Scientist: The target is ribosomal protein S18-alanine N-acetyltransferase from Actinomyces: MPTLRLRAMRKADLSWVAQAERQLFSAEAWSPQLLASELDAMESLDDRFYVVAEVDATMAGYAGVWLGDSADVLTIATLPHFRRQGVGRALLNALLDAAAERECEAVLLEVRASNDGAIALYKGAGFKAIAKRRAYYTHPREDAVVMRKKLAAGLFSKSRVP

The starting minibinder is: GTRYIKVVVEPADDPNKYRVTVYARDEDDGGGVEERVLKTKRMKKKNVADNTLYAMGHQYARLLNEPLDIELEYRDQ

In silico complex, binder last:
Amino acid sequence: MPTLRLRAMRKADLSWVAQAERQLFSAEAWSPQLLASELDAMESLDDRFYVVAEVDATMAGYAGVWLGDSADVLTIATLPHFRRQGVGRALLNALLDAAAERECEAVLLEVRASNDGAIALYKGAGFKAIAKRRAYYTHPREDAVVMRKKLAAGLFSKSRVP
Amino acid sequence: GTRYIKVVVEPADDPNKYRVTVYARDEDDGGGVEERVLKTKRMKKKNVADNTLYAMGHQYARLLNEPLDIELEYRDQ
């Protein structure tokens, strides 16, 4: 059976990640320079985390999360060859683990209202829709669904409970 | 259409944090510019720096499917 492994993204991954970005996002791909600056920031700051997924030592996907009071999912990308093999769920779980380790109160994301597949993935991971942002996206114009998963730190660590 | 991203930093309720708001600056029919909030979050002051704010701006520009310039603005209140 294929072995799926998650690990922190490293600078040695940048050429592959940049190539995957171009394949998946075309003109909207993050530049290699942006990716490098993000990895420098991850090493020196405590507010973001990037992860890579490998299947049998082959790079299969990557993800990133912003870590504040609540965490914000930045990206979860699975290469087409590796879809429907649990890679997307494993990447999401790695981000949730990072957020829990940093004692974030919740994890949040925005998703196009029409993206039923992503919404189903997030619901299966315990996210709930909490709001709609009208006309949030462009090209095409579309509402966002804001989804949130509350973490243990957010459930019981309230200093301001009346 | 959207003309640029603006990332605004201002004091938050928590004295150890800033409120950081990412705006899309849209052009209206008359050539004026309107603001649309893409994200608001609180950040530890020690983690706020120009390169982090630019990276945030670029991440949200991708959500809009446009290569947009990023402007930063610090407000003291």

Colleague: Every structure and binding effect we discuss is inferred by computation, not observed.

Scientist: The first candidate makes two replacements in the starting binder, our initial template: K44R and R62F. K44, on the third strand, forms a salt bridge with target D46. R62, on the helix, pairs with target E21 and lies against F25, E28 and W30. Is predicted binding worse or better?

Colleague: Far worse, with no reliable pose, so the template stays. Arginine keeps the charge at 44, whereas phenylalanine cannot pair with E21. That makes R62F the likelier cause, though the two aren't separated.

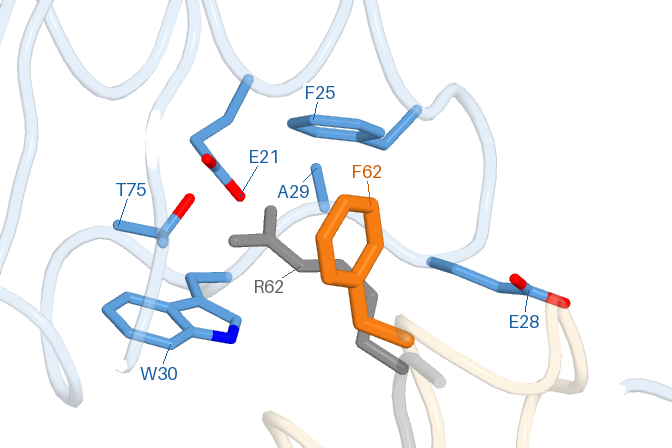
R62F near target E21, F25, E28 and W30, with the old side chain gray, the new one orange and target residues blue. Throughout, dashed lines are the polar contacts of just the one model drawn; the discussion ignores those that don't recur across predictions.

Scientist: K39, on the third strand, makes salt bridges with target D72 and E110. Would K39E be a stronger or a weaker candidate?

Colleague: Much weaker, it seems: the prediction cannot place the binder with confidence. A negative charge facing those carboxylates probably turns attraction into repulsion. We keep lysine.

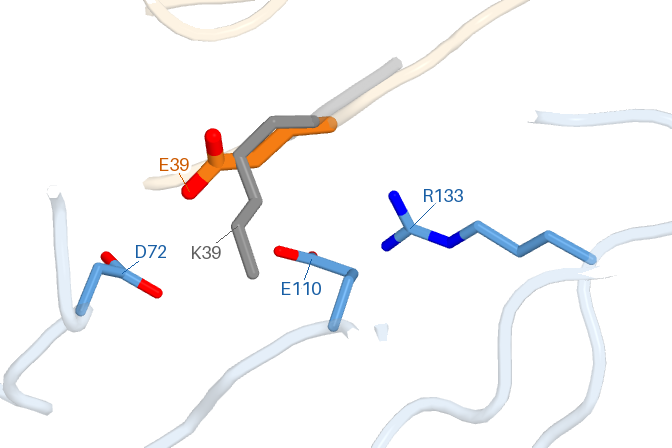
K39E with target D72, E110 and R133.

Scientist: Now L38W with R62L. L38, on the third strand, rests on target Y136 and shares a backbone hydrogen bond with it, while R62 has its E21 salt bridge and aromatic neighbors. Is binding preserved?

Colleague: No, it's predicted to be greatly reduced, again without a dependable pose. Leucine gives up the charge at 62, and tryptophan may crowd position 38. Either could be responsible, and neither is kept.

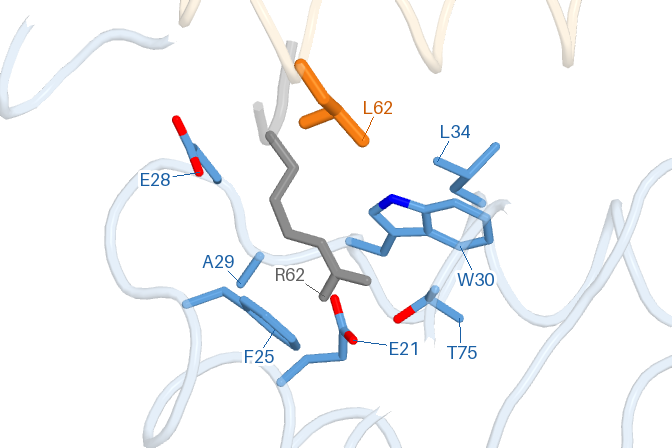
R62L among target E21, F25, E28 and W30.

Scientist: What happens to affinity when that leucine beside target Y136 is replaced on its own, with L38Y?

Colleague: Predicted affinity holds about steady, so the template stands. Tyrosine still lies on Y136, and the backbone hydrogen bond now goes to target R133. Binder R36 also changes backbone partners, and N65 loses its bond to target H139. There appears to be room for this ring, but no net benefit.

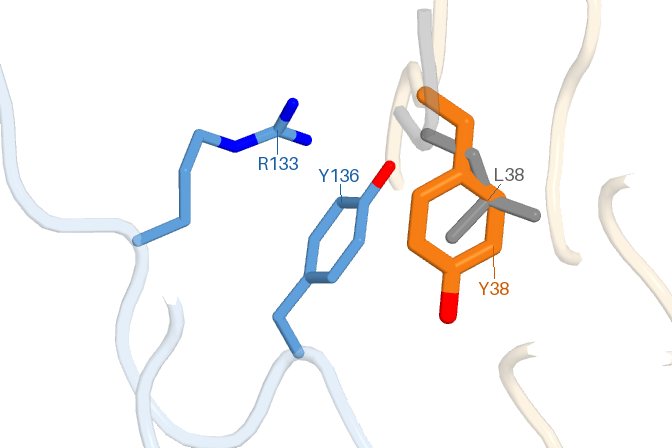
L38Y beside target R133 and Y136.

Scientist: M43, further along the strand, leans on target W66. Is binding worse or better with M43I?

Colleague: Neither; it's essentially unchanged in the prediction. Isoleucine touches W66 too, so methionine seems to offer nothing special here. The replacement isn't adopted.

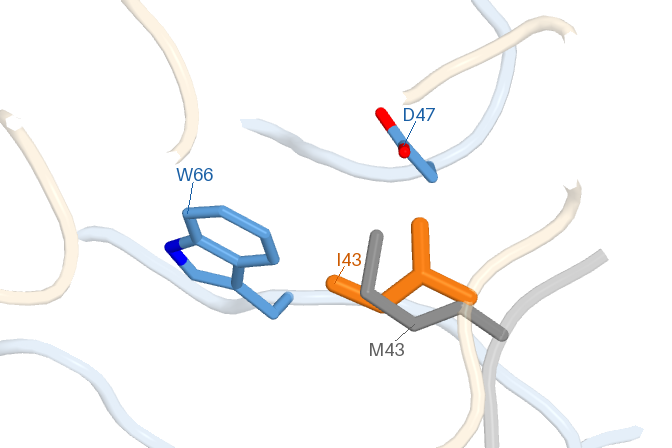
M43I near target D47 and W66.

Scientist: E27, on the second strand, has no persistent contact with the target. Would E27D be stronger or weaker?

Colleague: Stronger, the prediction suggests, and it becomes the template. The shorter aspartate makes no lasting contact either, and binder T52 loses its hydrogen bond to target R48. The contacts don't explain the gain.

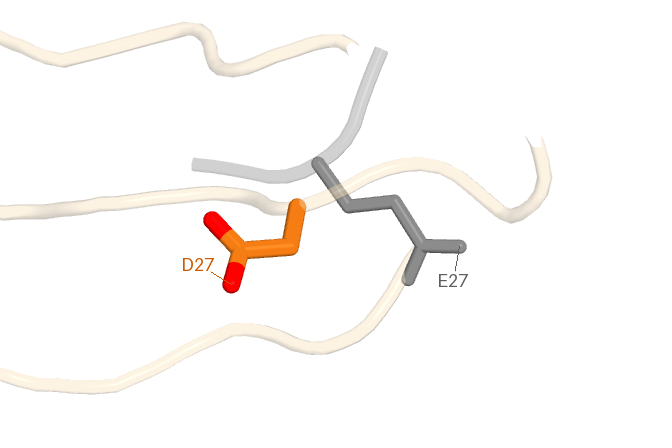
The E27D site, with no target residue close enough to draw.

Scientist: In this template, R62 pairs with target E21, lies against F25, E28 and W30, and hydrogen bonds to T75. Is binding preserved with R62T alone?

Colleague: No, it's computed to be reduced. Threonine retains only the F25 contact. Arginine's length and positive tip probably suit a site that mixes rings with acids, which fits the earlier phenylalanine and leucine candidates too. R62 stays.

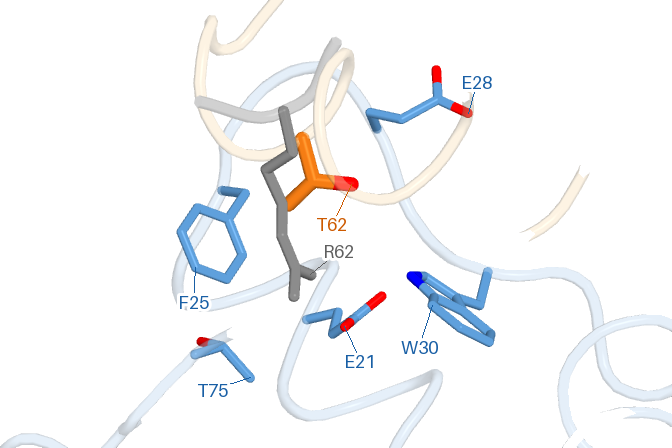
R62T with target E21, F25, E28, W30 and T75.

Scientist: Next are R36N and K41R, both on the third strand. R36 hydrogen bonds to the backbone of target A135 and Y136 and rests on Y136. K41 lies on target W66 and pairs with D72. What happens to affinity?

Colleague: Modelled affinity falls, so both are dropped. N36 has no steady partner, probably being too short. R41 keeps W66 and D72, although binder M43 leaves W66 as A55 and M56 meet it. The loss at 36 is more visible, but either replacement could matter.

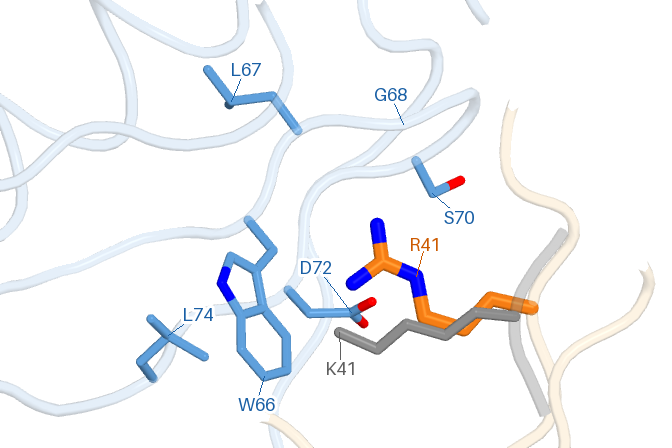
K41R near target W66, S70 and D72.

Scientist: E66, in the loop after the binder's helix, sits against target H139. Is binding worse or better with E66Y?

Colleague: Far worse, by the prediction. Tyrosine leaves H139 and only grazes target E28 and T138. Some contacts form elsewhere, but binder L38 loses its backbone bond to target Y136, and K41 comes off W66. The ring may disturb how the binder sits. Glutamate stays.

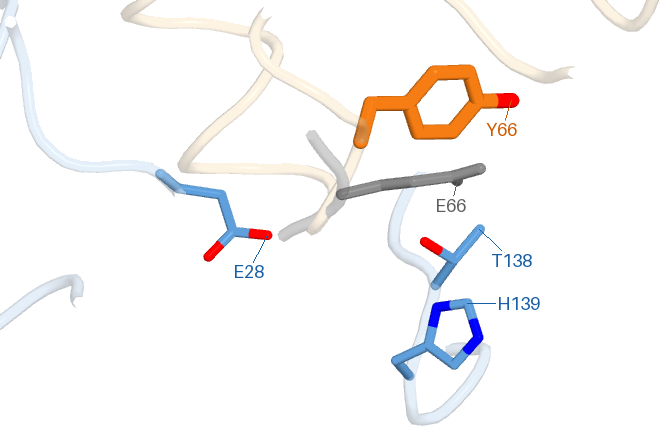
E66Y with target E28, T138 and H139.

Scientist: Consider M43A with Q59F. M43 touches target W66. Q59, on the helix, contacts target W30 and L74 and hydrogen bonds to Y50. Stronger or weaker?

Colleague: Stronger in the model, and both enter the template. A43 has no steady contact, while F59 nestles among target W30, L34, E38, Y50 and L74. Binder K41 gains a hydrogen bond to the W66 backbone, M56 settles on W66, and T52 bonds to R48 again. A ring plausibly fills this largely hydrophobic pocket better than an amide, though the credit belongs to the pair.

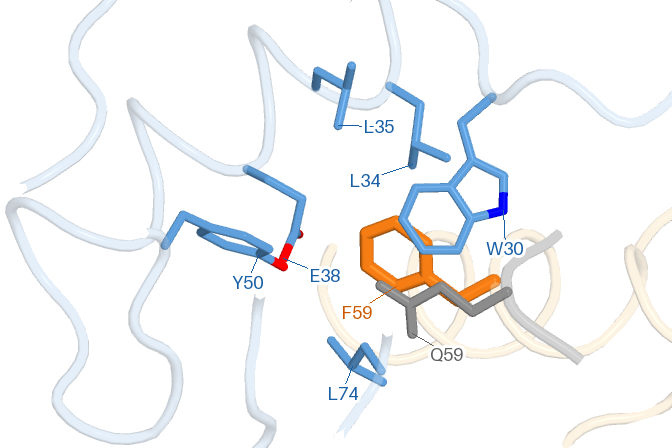
Q59F among target W30, L34, E38, Y50 and L74.

Scientist: K41 now hydrogen bonds to the backbone of target W66 and S70, besides lying on W66 and pairing with D72. Is binding preserved with K41R by itself?

Colleague: No, it's predicted to be sharply reduced. Arginine keeps the D72 salt bridge but loses those backbone bonds and the W66 packing, and binder Y60 comes away from target W66 and L74. Charge alone seems insufficient; lysine's compact tip probably fits better than a broad guanidinium group. We retain K41.

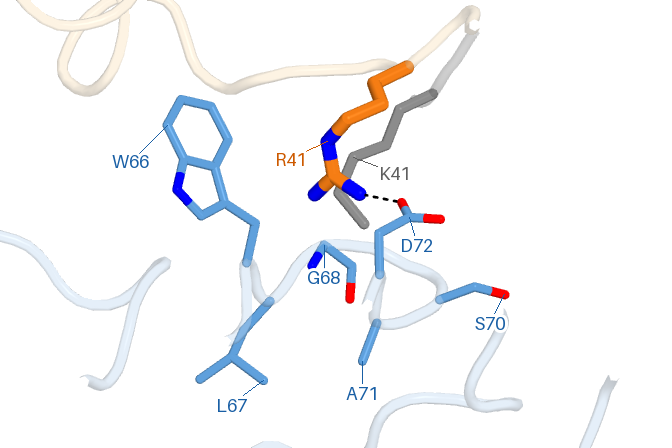
K41R alongside target W66, S70 and D72.

Scientist: N47, in the loop before the helix, hydrogen bonds to target D46 and touches D47. What happens to affinity with N47H?

Colleague: Computed affinity barely moves. Histidine keeps both contacts and adds target L45, while binder K46 loses its salt bridge to D46. The gain and loss may cancel, and the template is unchanged.

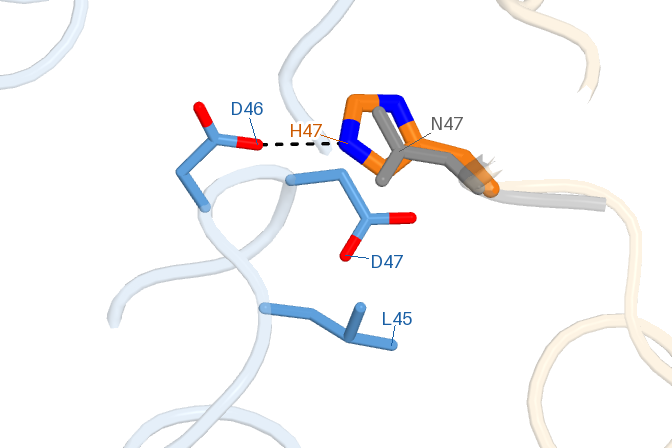
N47H near target L45, D46 and D47.

Scientist: On the helix, Y60 packs against target W66 and L74, and L64 brushes T138. Is binding worse or better with Y60F and L64H together?

Colleague: Worse, as predicted. F60 keeps W66 but not L74. H64 hydrogen bonds to target E110 and meets Y136, yet binder F59 loses L34, and L63 loses its Y136 packing and a bond to T138. The new contacts may cost the helix its fit, though I can't single out either replacement. Neither is kept.

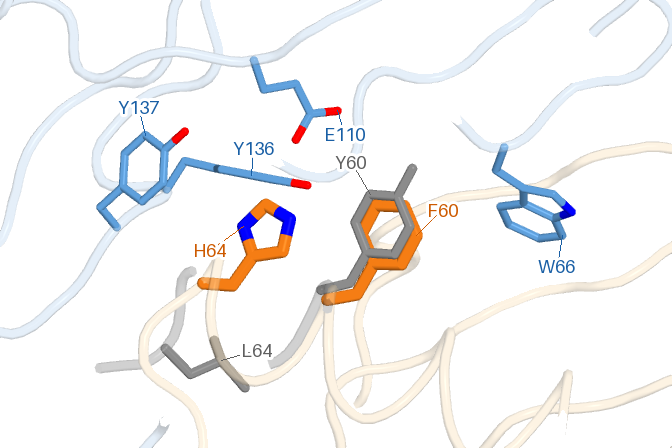
Y60F and L64H with target W66, E110, Y136 and Y137, with the template overlaid on the candidate's pose.

Scientist: M56, also on the helix, lies against target R48 and W66. Would M56L be stronger or weaker?

Colleague: Weaker, the computation suggests. Leucine touches W66 but not R48. Binder K41 also loses its bonds to the target backbone, and F59 loses Y50. Methionine's flexible, unbranched chain probably spans this gap better, and it stays.

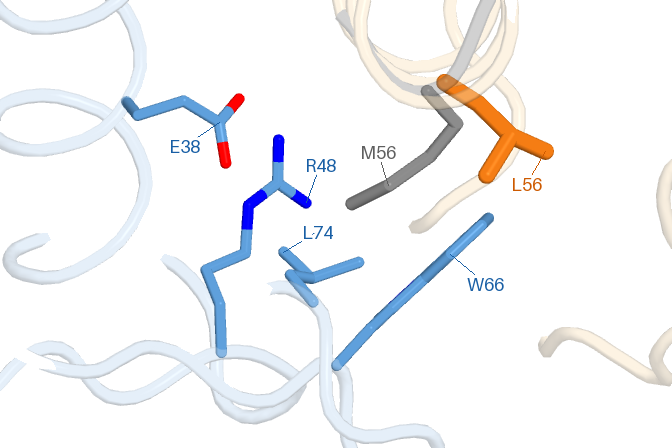
M56L near target E38, R48, W66 and L74.

Scientist: Take V20I with L63F. V20, on the second strand, only skims target W66. L63, on the helix, packs against target Y136 and Y137 and makes backbone hydrogen bonds with T138. Is binding preserved?

Colleague: Yes, essentially preserved in the prediction. I20 has no regular contact, and F63 keeps both tyrosines and a backbone bond to T138. Smaller contacts come and go elsewhere. Either hydrophobic side chain seems acceptable at 63, but the pair brings no advantage and isn't carried forward.

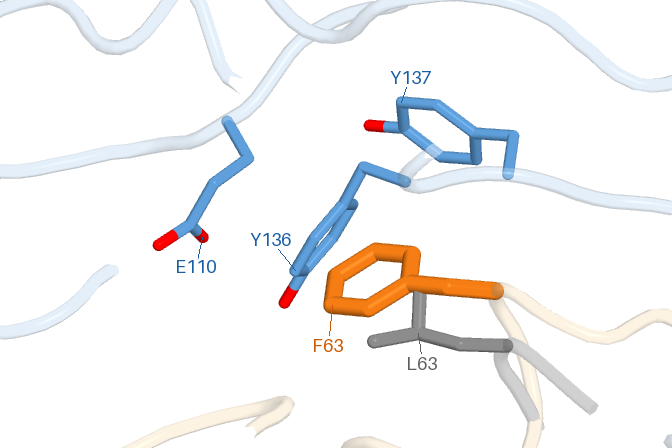
L63F with target E110, Y136 and Y137.

Scientist: A55, on the helix, sits against target E38. What happens to affinity with A55E?

Colleague: Predicted affinity falls steeply, and the pose shifts. E55 ends up against target L45. Binder K17 loses its salt bridge to D69 and K41 leaves W66, while K44 finds target D69 and E105. A larger, negative side chain facing E38 probably pushes the helix away. Alanine stays.

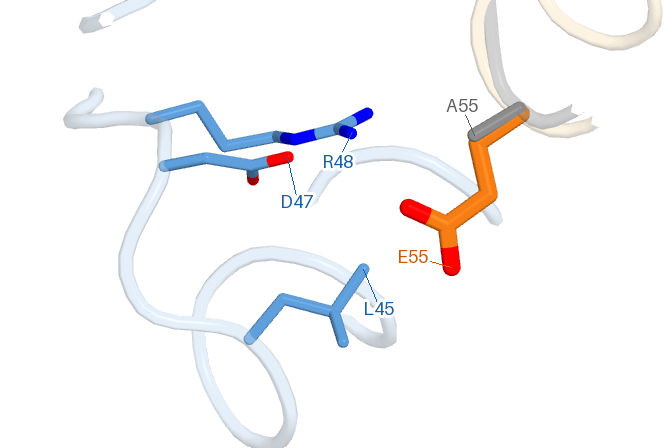
A55E near target L45, D47 and R48, with the template overlaid on the candidate's pose.

Scientist: A61 is on the helix too, without any steady target contact. Is binding worse or better with A61K?

Colleague: Better, according to the model, so this is the new template. Lysine makes no persistent contact either, which leaves the gain unexplained. Extra positive charge might suit this acidic surface from a distance, but that is conjecture.

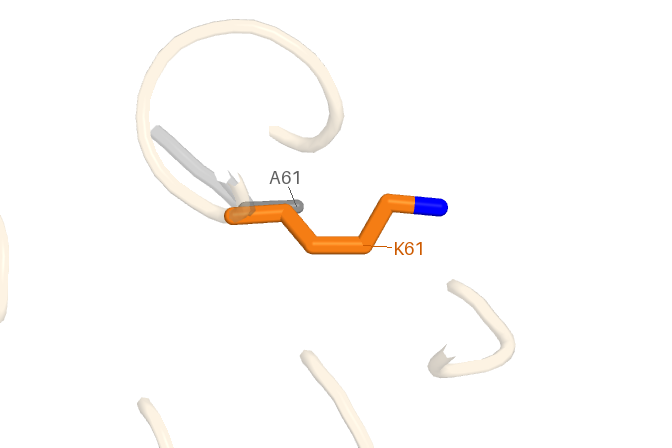
The A61K site, with no target residue near enough to show.

Scientist: Now K41R is paired with N51D. K41 has its usual target partners, W66, S70 and D72, while N51, on the helix, lightly touches target S37. Stronger or weaker?

Colleague: Weaker in the prediction, and the template holds. D51 still only brushes S37. R41 keeps its W66 packing and D72 salt bridge but lacks the backbone bonds. Binder V20 and Y60 leave W66, and K46 loses target D46. Since K41R was unfavorable alone, it is the likely contributor; the effect of N51D is unresolved.

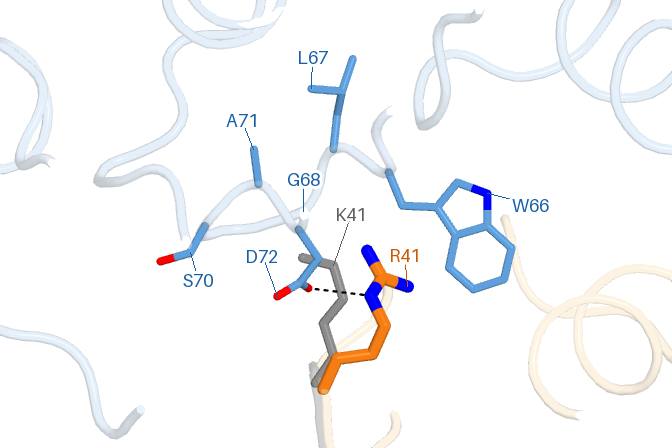
K41R with target W66, G68, S70 and D72.

Scientist: Y23, on the second strand, makes no sustained contact with the target. Is binding preserved with Y23I?

Colleague: No, it's expected to be reduced, so tyrosine stays. I23 has no steady contact either, but binder V20 and Y60 lose their packing on target W66, and K41 loses its bond to that residue's backbone. Y23 may help support the fold that positions them.

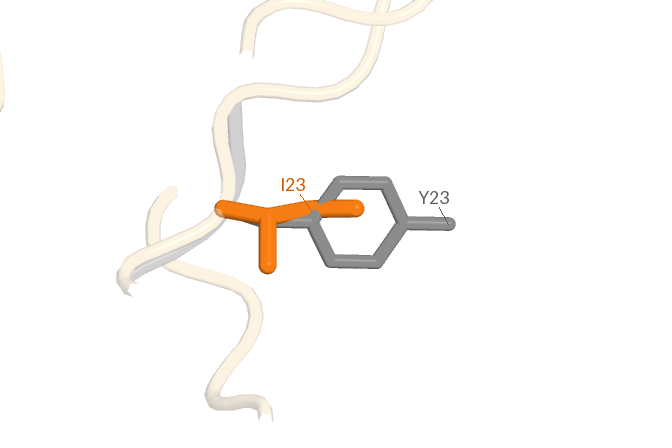
The Y23I site, with no target residue within drawing range.

Scientist: Which design is best overall?

Colleague: The template carrying E27D, M43A, Q59F and A61K. It is predicted to bind far better than the start, with a confidently modelled interface. Its sequence is: GTRYIKVVVEPADDPNKYRVTVYARDDDDGGGVEERVLKTKRAKKKNVADNTLYAMGHFYKRLLNEPLDIELEYRDQ

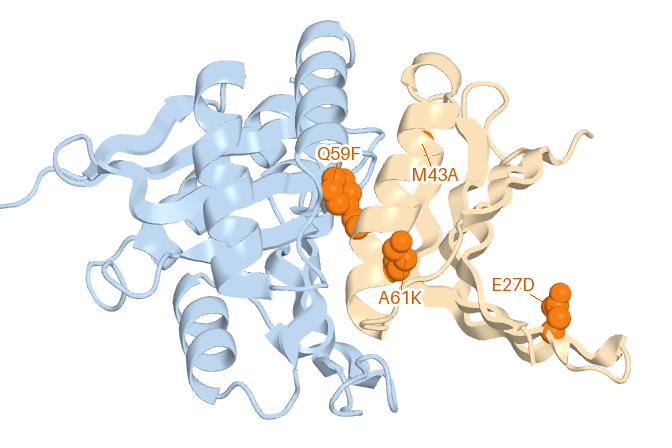
The final complex, with the target pale blue, the binder pale orange and the side chains that differ from the start as orange spheres.

Scientist: What does this target want from a binder?

Colleague: The predictions favor positive side chains placed precisely against its acids. That means lysine at binder position 39 for target D72 and E110, lysine rather than arginine at 41 for D72 and the nearby backbone, and arginine at 62 for E21 and the neighboring rings. Binder K17, R42, K44 and K46 add salt bridges to target D69 and D46, while positions 36 to 38 hydrogen bond along the target's R133 to Y136 stretch.

On the helix, they favor a small residue at 55 and flexible methionine at 56. The best design also has phenylalanine at 59, introduced with alanine at 43, in the pocket around target W30 and Y50. Its Y60 lies against target W66 and L74, and leucine or phenylalanine at 63 can meet Y136 and Y137. Positions 38, 43 and 47 appear more tolerant.

They argue against glutamate at 39 or 55, uncharged replacements at 62, tyrosine at 66 and isoleucine at 23. Residues without direct contacts deserve attention too, since the predictions favor D27 and K61 for reasons the interface doesn't reveal.